# Minibinder variants against a GAF domain-containing protein

A phenylalanine beside a glycine-rich loop marked the binding site on this GAF domain-containing protein from Thermoactinomycetaceae. The 90-residue minibinder faced it with its second and third helices.

Target sequence: MRKTDLLDELRADIGVVSDRLEREVYSLYRFVIQTLHARVAGYRYVGIYLTSPGIFRCFFRAGNSTLSPVVRFGEGYFSLTAARGNVVREQVSGCTEVYVPFYRGHHLVGVIVVISDAPDIIDDEDIALFCELASLFETKVEGCNS

Starting binder: GVEELLRMLRDLKDYLEKMLEKTDYKRKYYRERGSSEAEYYDRKYNQVEEILRIVEELIEILEANKDDEYIVRKVEFRLYQLMEIAEQMQ

The predicted pose of the binder on its target:
Amino acid sequence: MRKTDLLDELRADIGVVSDRLEREVYSLYRFVIQTLHARVAGYRYVGIYLTSPGIFRCFFRAGNSTLSPVVRFGEGYFSLTAARGNVVREQVSGCTEVYVPFYRGHHLVGVIVVISDAPDIIDDEDIALFCELASLFETKVEGCNS
Amino acid sequence: GVEELLRMLRDLKDYLEKMLEKTDYKRKYYRERGSSEAEYYDRKYNQVEEILRIVEELIEILEANKDDEYIVRKVEFRLYQLMEIAEQMQ
Repeated sequence: MRKTDLLDELRADIGVVSDRLEREVYSLYRFVIQTLHARVAGYRYVGIYLTSPGIFRCFFRAGNSTLSPVVRFGEGYFSLTAARGNVVREQVSGCTEVYVPFYRGHHLVGVIVVISDAPDIIDDEDIALFCELASLFETKVEGCNS
Repeated sequence: GVEELLRMLRDLKDYLEKMLEKTDYKRKYYRERGSSEAEYYDRKYNQVEEILRIVEELIEILEANKDDEYIVRKVEFRLYQLMEIAEQMQ
């Protein structure tokens, strides 16, 4: 299967699950993390960190990384991606790390993290998907019991 | 108004400049003592410096576009995001 077709299948499947999970944003996070990691070869790690005072705390993850379950603001790329309001893509130890923030209004809610097995696994197609997922999460946090 | 937003951006700039000075002191302090905290403060310094550049850019954008309500509102939204991040980093 071409990667483009795989990513389009992921969009469709996540969309269906998202519609079904109307008010269950945490269940959607888990589904997305598990699905990305299970279905895309080379996504070594997929995780979501949520903000707490002064820190980012790993909510859920699939796969392996050296990332701490608790990361201080100013540490790593979490604060940076949030301050830029856009994707951070970095090459670290021969792997690609991607960080994508998502917000409720001006409040930072969390960061999506995807780490590859190799430097050429993640490209603009993958990043477009991650940004779309961040936008989906933003829609869900705005709409939850509001 | 625009003048209030400029004041807030300049206040945030001043706050970040002070944070940068404190972070610079702490990174040097921990480097001299061989502490693992030195790595944290090195990274924090670079990130505070980057955020400061973003604030300076927003000031320039706002000063150049005072009559553009769309740009003014975008700068305001970014200001509140950056204020929250800066508060969490102190």

Nothing was measured in a lab: structures and outcomes alike were computed. Each step mutated the current lead, the best binder up to that point.

## Helix 2 and helix 3 contacts

In step 1, the predicted interface for Y40F with F77M was about as good as that of the starting design, which remained the lead. Binder Phe40 still lay against target Arg72 and Glu75, but without a hydroxyl it lost the hydrogen bond to the target's Phe73 backbone. On helix 3, Met77 covered target Gly105 and His106 as phenylalanine had.

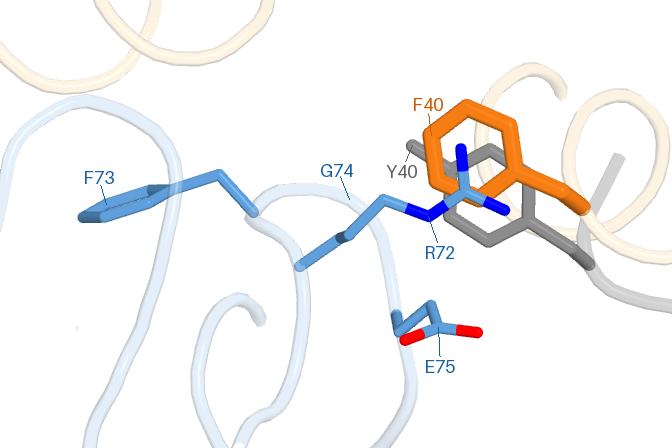
Y40F beside target Arg72, Phe73 and Glu75, with the old side chain gray, the new one orange and target residues blue. Only one of the repeated predictions is pictured each time, with dashes for its possible hydrogen bonds; some don't hold up in repeat predictions, and the text doesn't count them.

For step 2's mutations, Y40Q and E50W, predicted binding was greatly weakened. Binder Tyr40 had rested on target Arg72 and Glu75, while binder Glu50 had touched target Leu80 and formed a salt bridge with Arg84. The variant could not be placed reliably, and losing the ring, the charge pair or both may have been responsible.

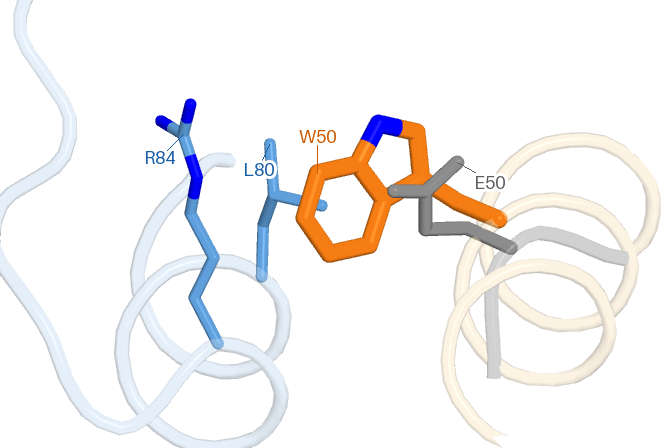
E50W with target Leu80 and Arg84.

Step 3's I85V variant, set against the current lead, was predicted to be a far weaker binder. Ile85 on helix 3 had packed against target Ala82 and Ala83. Valine is only one carbon smaller, yet no dependable binding mode emerged, and the contacts did not explain so large an effect.

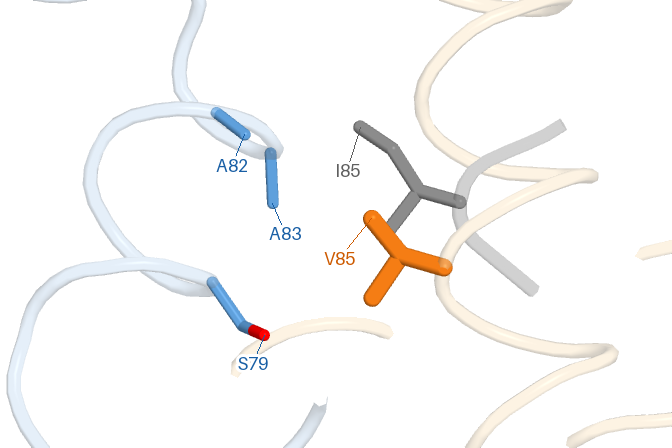
I85V with target Ser79, Ala82 and Ala83.

## The glycine-rich loop and the target helix

In step 4, the R43E variant gained a great deal of predicted affinity and became the lead. Arg43 on helix 2 had only grazed target Gly74 and Gly76, whereas glutamate hydrogen-bonded to the Gly76 backbone and lay against target Glu75 despite their like charges. New hydrogen bonds also joined the backbones of binder Lys44 and target Gly74, and linked binder Gln47 to target Ser79. Closer seating on the loop probably outweighed the repulsion.

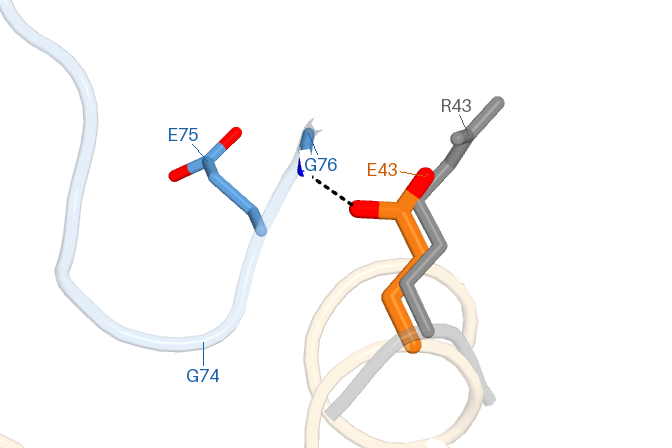
R43E with target Gly74, Glu75 and Gly76.

The modelled interface for I54F with R78L, step 5, was far worse than the current lead's. Ile54 on helix 2 had brushed target Ala83, and Arg78 on helix 3 had hydrogen-bonded to that residue's backbone. Leucine's side chain cannot make this bond and phenylalanine adds bulk, but without a trustworthy structure neither could be singled out.

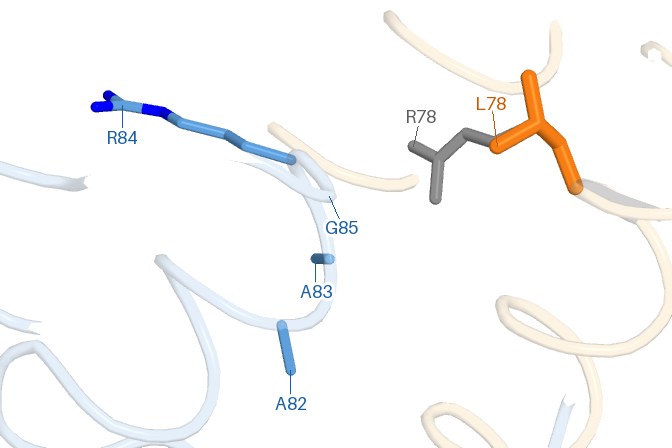
R78L, laid onto the earlier design's pose, with target Ala82 to Gly85.

For E84D with I85V in step 6, predicted binding improved, and both mutations were carried forward. Binder Asp84 kept glutamate's hydrogen bond to target His107 and added one to the Leu108 backbone, while binder Val85 touched target Ala82 but no longer Ala83. Among other shifts, binder Arg78 gained a bond to the target's Arg84 backbone. Since I85V alone had fared badly on an earlier lead, its effect appeared to depend on context, perhaps on Asp84, Glu43 or both.

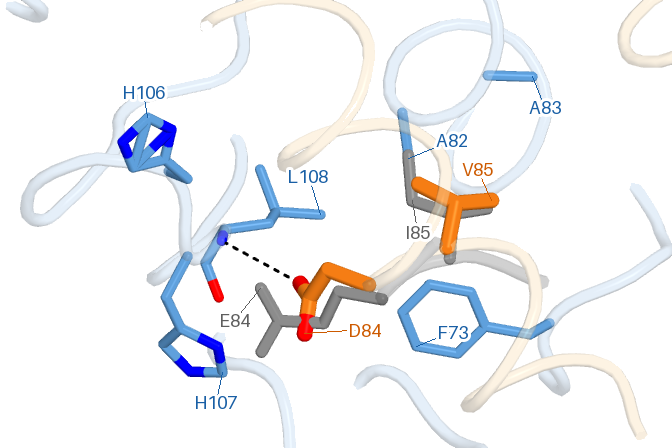
E84D and I85V with target Ala82, Ala83, His107 and Leu108.

Step 7's variant, carrying S35D, Q47L, L52I and F77Q, was predicted to be a stronger binder and became the lead. Leu47 on helix 2 gave up glutamine's hydrogen bonds to target Gly76 and Ser79 but stayed against Gly74, Ser79 and Leu80, a patch that may suit a nonpolar side chain. Binder Gln77 touched target His106 but no longer Gly105, and binder positions 35 and 52 made no consistent target contact. No single mutation could be credited.

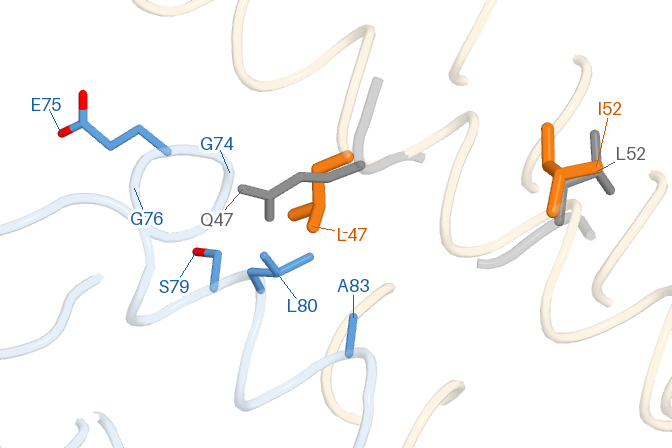
Q47L and L52I, shown with target Gly74, Ser79 and Leu80.

## Around target Phe73 and Arg84

In step 8, the Q88H variant roughly kept its predicted affinity and was not adopted. Near the end of helix 3, Gln88 had bonded to the target's Gly54 backbone and leaned on Phe73. Histidine did both, also bonding to the target's Ser52 backbone and touching Pro53, without evident benefit.

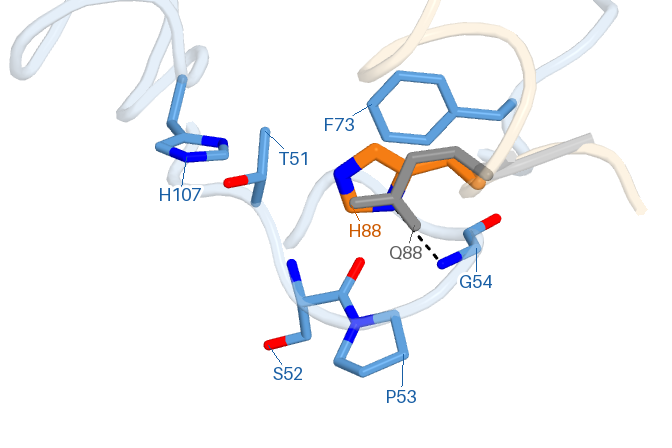
Q88H with target Ser52, Pro53, Gly54 and Phe73.

The computed interface for I54W with Q81Y, step 9, was far worse than the current lead's. Binder Trp54 spread from target Arg84 onto Leu80 and Ala83, and binder Tyr81 added target Gly85 to glutamine's contacts with Tyr103 and His106. The salt bridge from binder Glu50 to target Arg84 disappeared, suggesting that added bulk had disrupted a useful charge pair.

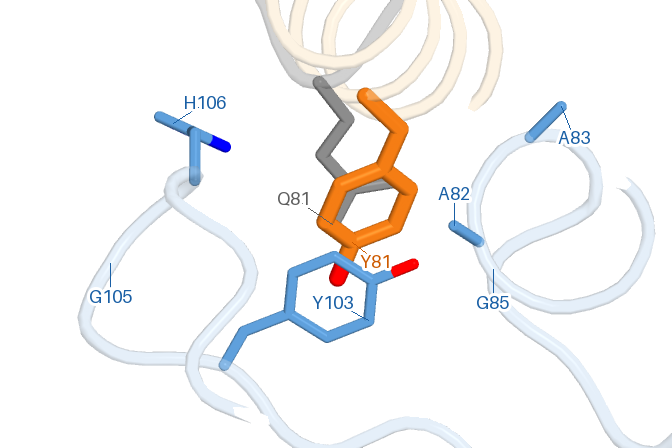
Q81Y with target Gly85, Tyr103 and His106.

With R78T alone in step 10, predicted binding weakened sharply. Binder Arg78 had lain against target Arg84 and bonded to the backbones of Ala83 and Arg84, whereas threonine made no lasting contact. A long, positively charged donor probably suited the backbone carbonyls at the end of the target helix, beyond threonine's reach.

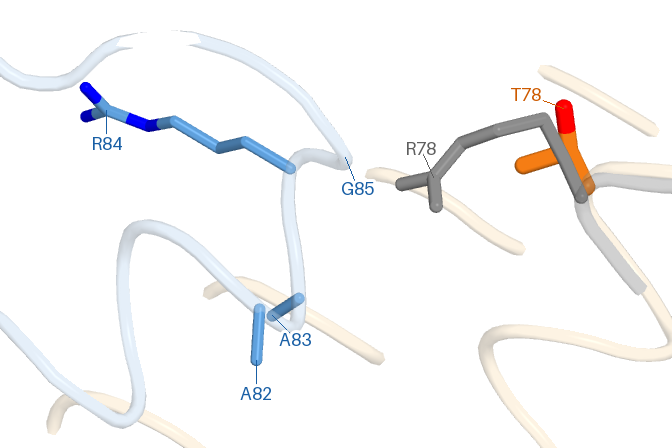
R78T with target Ala82 to Gly85.

Step 11's variant, Y40F with Q88L, was modelled as about equivalent to the current lead, which was retained. Binder Phe40 traded its hydrogen bond to target Phe73 for packing. Binder Leu88 touched target Thr51, Phe73 and His107 and bonded to Gly54 through its own backbone, so a polar side chain seemed optional there.

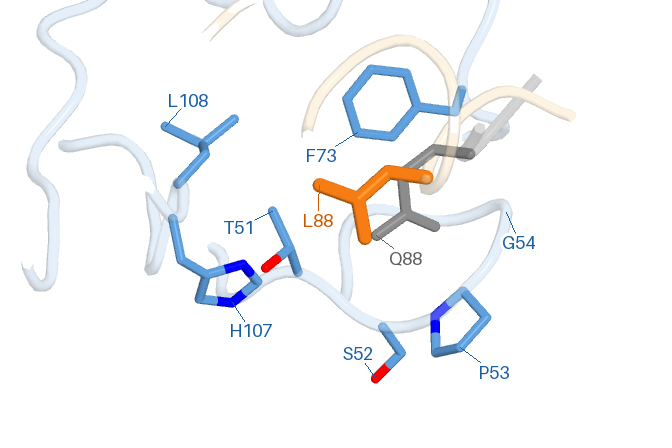
Q88L with target Thr51, Gly54, Phe73 and His107.

In step 12, Y40F alone kept about the same predicted affinity, leaving the lead unchanged. The ring rested along target Arg72 to Glu75 without the bond to the Phe73 backbone. This suggested that the ring mattered more than the hydroxyl.

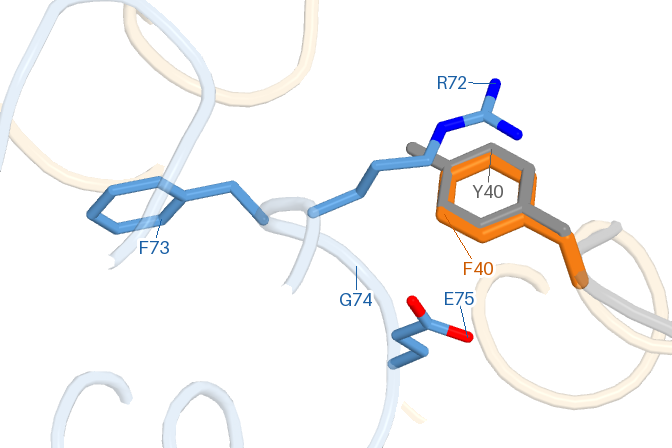
Y40F with target Arg72 to Glu75.

The predicted interface for Y40W with R78K, step 13, was worse than the current lead's. Binder Trp40 kept the bond to target Phe73 but left Gly74, while binder Lys78 kept both backbone bonds but stopped packing against target Arg84. Binder Asp84 also lost its bond to target Leu108. Either mutation may have loosened the fit.

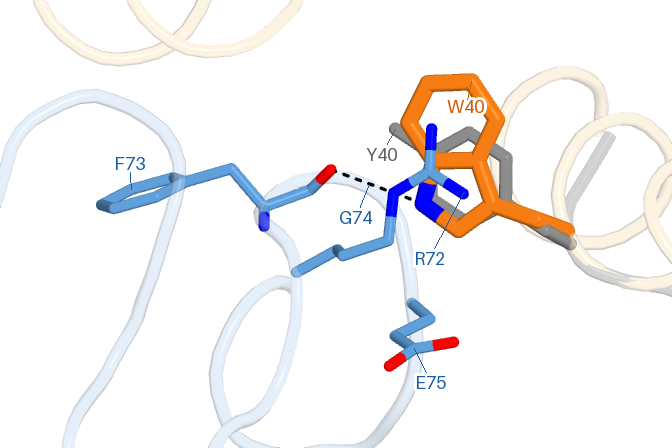
Y40W with target Arg72 to Glu75.

## Salt bridges and the face of helix 3

For step 14's E37D, Y40S, E50W and Q81F, computed binding was much weaker, with no reliable docked structure. Binder Glu37 and Glu50 had formed salt bridges with target Arg72 and Arg84, binder Tyr40 had covered the glycine-rich loop, and binder Gln81 had met target Tyr103 and His106. As in step 2, losing the ring and Glu50 together was a plausible cause, though not an isolated one.

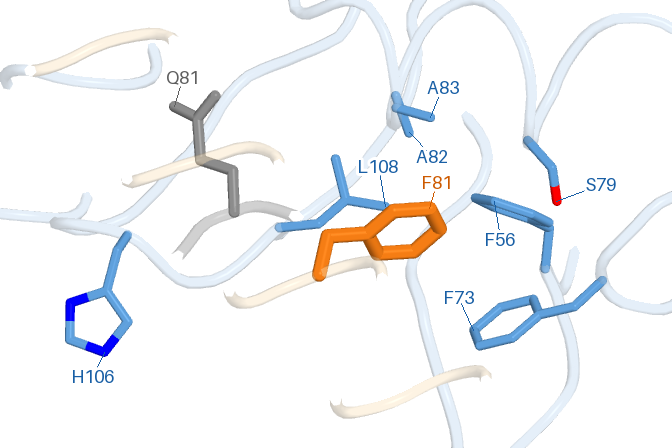
Q81F with target Ala82, Ala83, His106 and Leu108.

Step 15's M89I variant was predicted to bind about as well as the current lead and was not kept. At the tip of helix 3, isoleucine held methionine's contact with target Phe73 but lost Gly74, which appeared dispensable for this position.

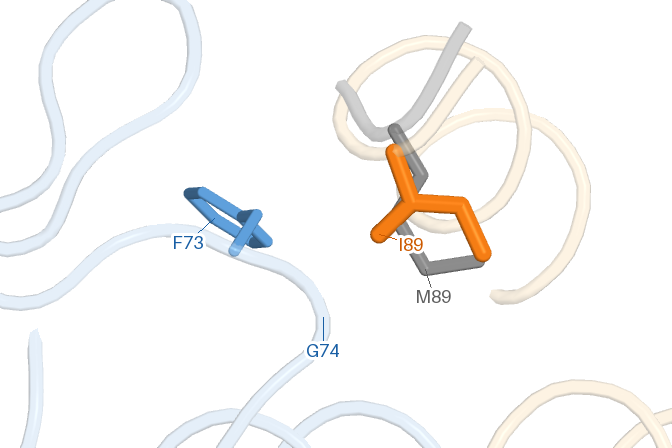
M89I with target Phe73 and Gly74.

In step 16, the variant with R78M, Q81E, L82K and D84E lost much of its predicted affinity and had no credible placement. The mutations removed binder Arg78's hydrogen-bond donors, put an acid near target Tyr103 and His106, replaced a nonpolar contact on target Ala83 with a charge, and lengthened the acid that had bonded to target Leu108. Any of these could have contributed.

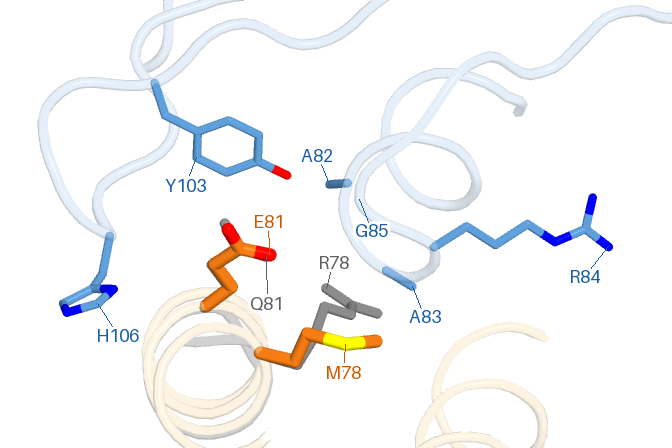
R78M and Q81E, laid onto the earlier design's pose, with target Ala83, Arg84, Tyr103 and His106.

The modelled interface for I54V with Q88L, step 17, was worse than the current lead's. Binder Val54 lost isoleucine's contact with target Arg84 and only skimmed Ala83, while binder Leu88 sat as in step 11. Because Q88L had been tolerated there, the shortened side chain at 54 was the likelier cause.

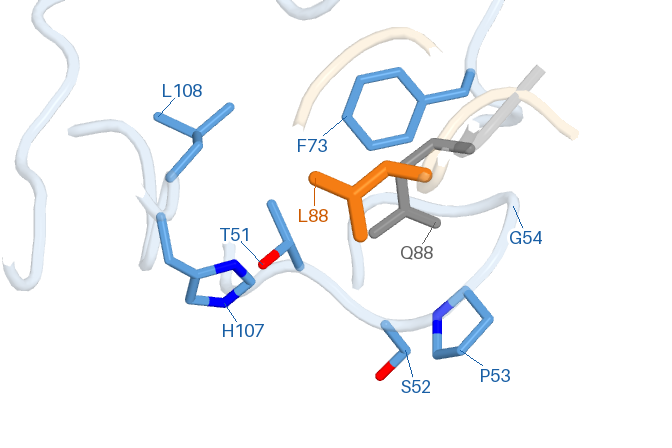
Q88L with target Thr51, Gly54, Phe73 and His107.

## The whole interface

The best design came from step 7 and was predicted to bind far better than the start. It carried S35D, R43E, Q47L, L52I, F77Q, E84D and I85V.

Final binder: GVEELLRMLRDLKDYLEKMLEKTDYKRKYYRERGDSEAEYYDEKYNLVEEIIRIVEELIEILEANKDDEYIVRKVEQRLYQLMDVAEQMQ

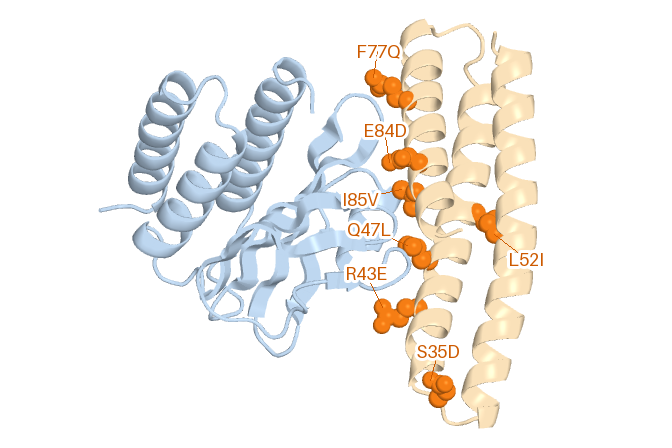
The final complex, with the target pale blue, the binder pale orange and side chains that differ from the start as orange spheres.

On binder helix 2, the predictions favored glutamate at 43, reaching the backbone of the target's glycine-rich loop, and tyrosine or phenylalanine at 40. The favored design also had leucine at 47, isoleucine at 54, and glutamates at 37 and 50 paired with target Arg72 and Arg84, although none of these was tested alone.

On helix 3, they favored arginine at 78 against the end of the target helix, with Asp84 and Val85 as a pair. Binder Gln81 and nonpolar Leu82 completed that face, while positions 77, 88 and 89 tolerated alternatives.

The predictions argued against a short side chain at 78 and against I85V in the starting context. Combined mutations also cautioned against losing the ring at 40, placing bulky aromatics at 50, 54 or 81, shrinking 54, or adding charges at 81 and 82.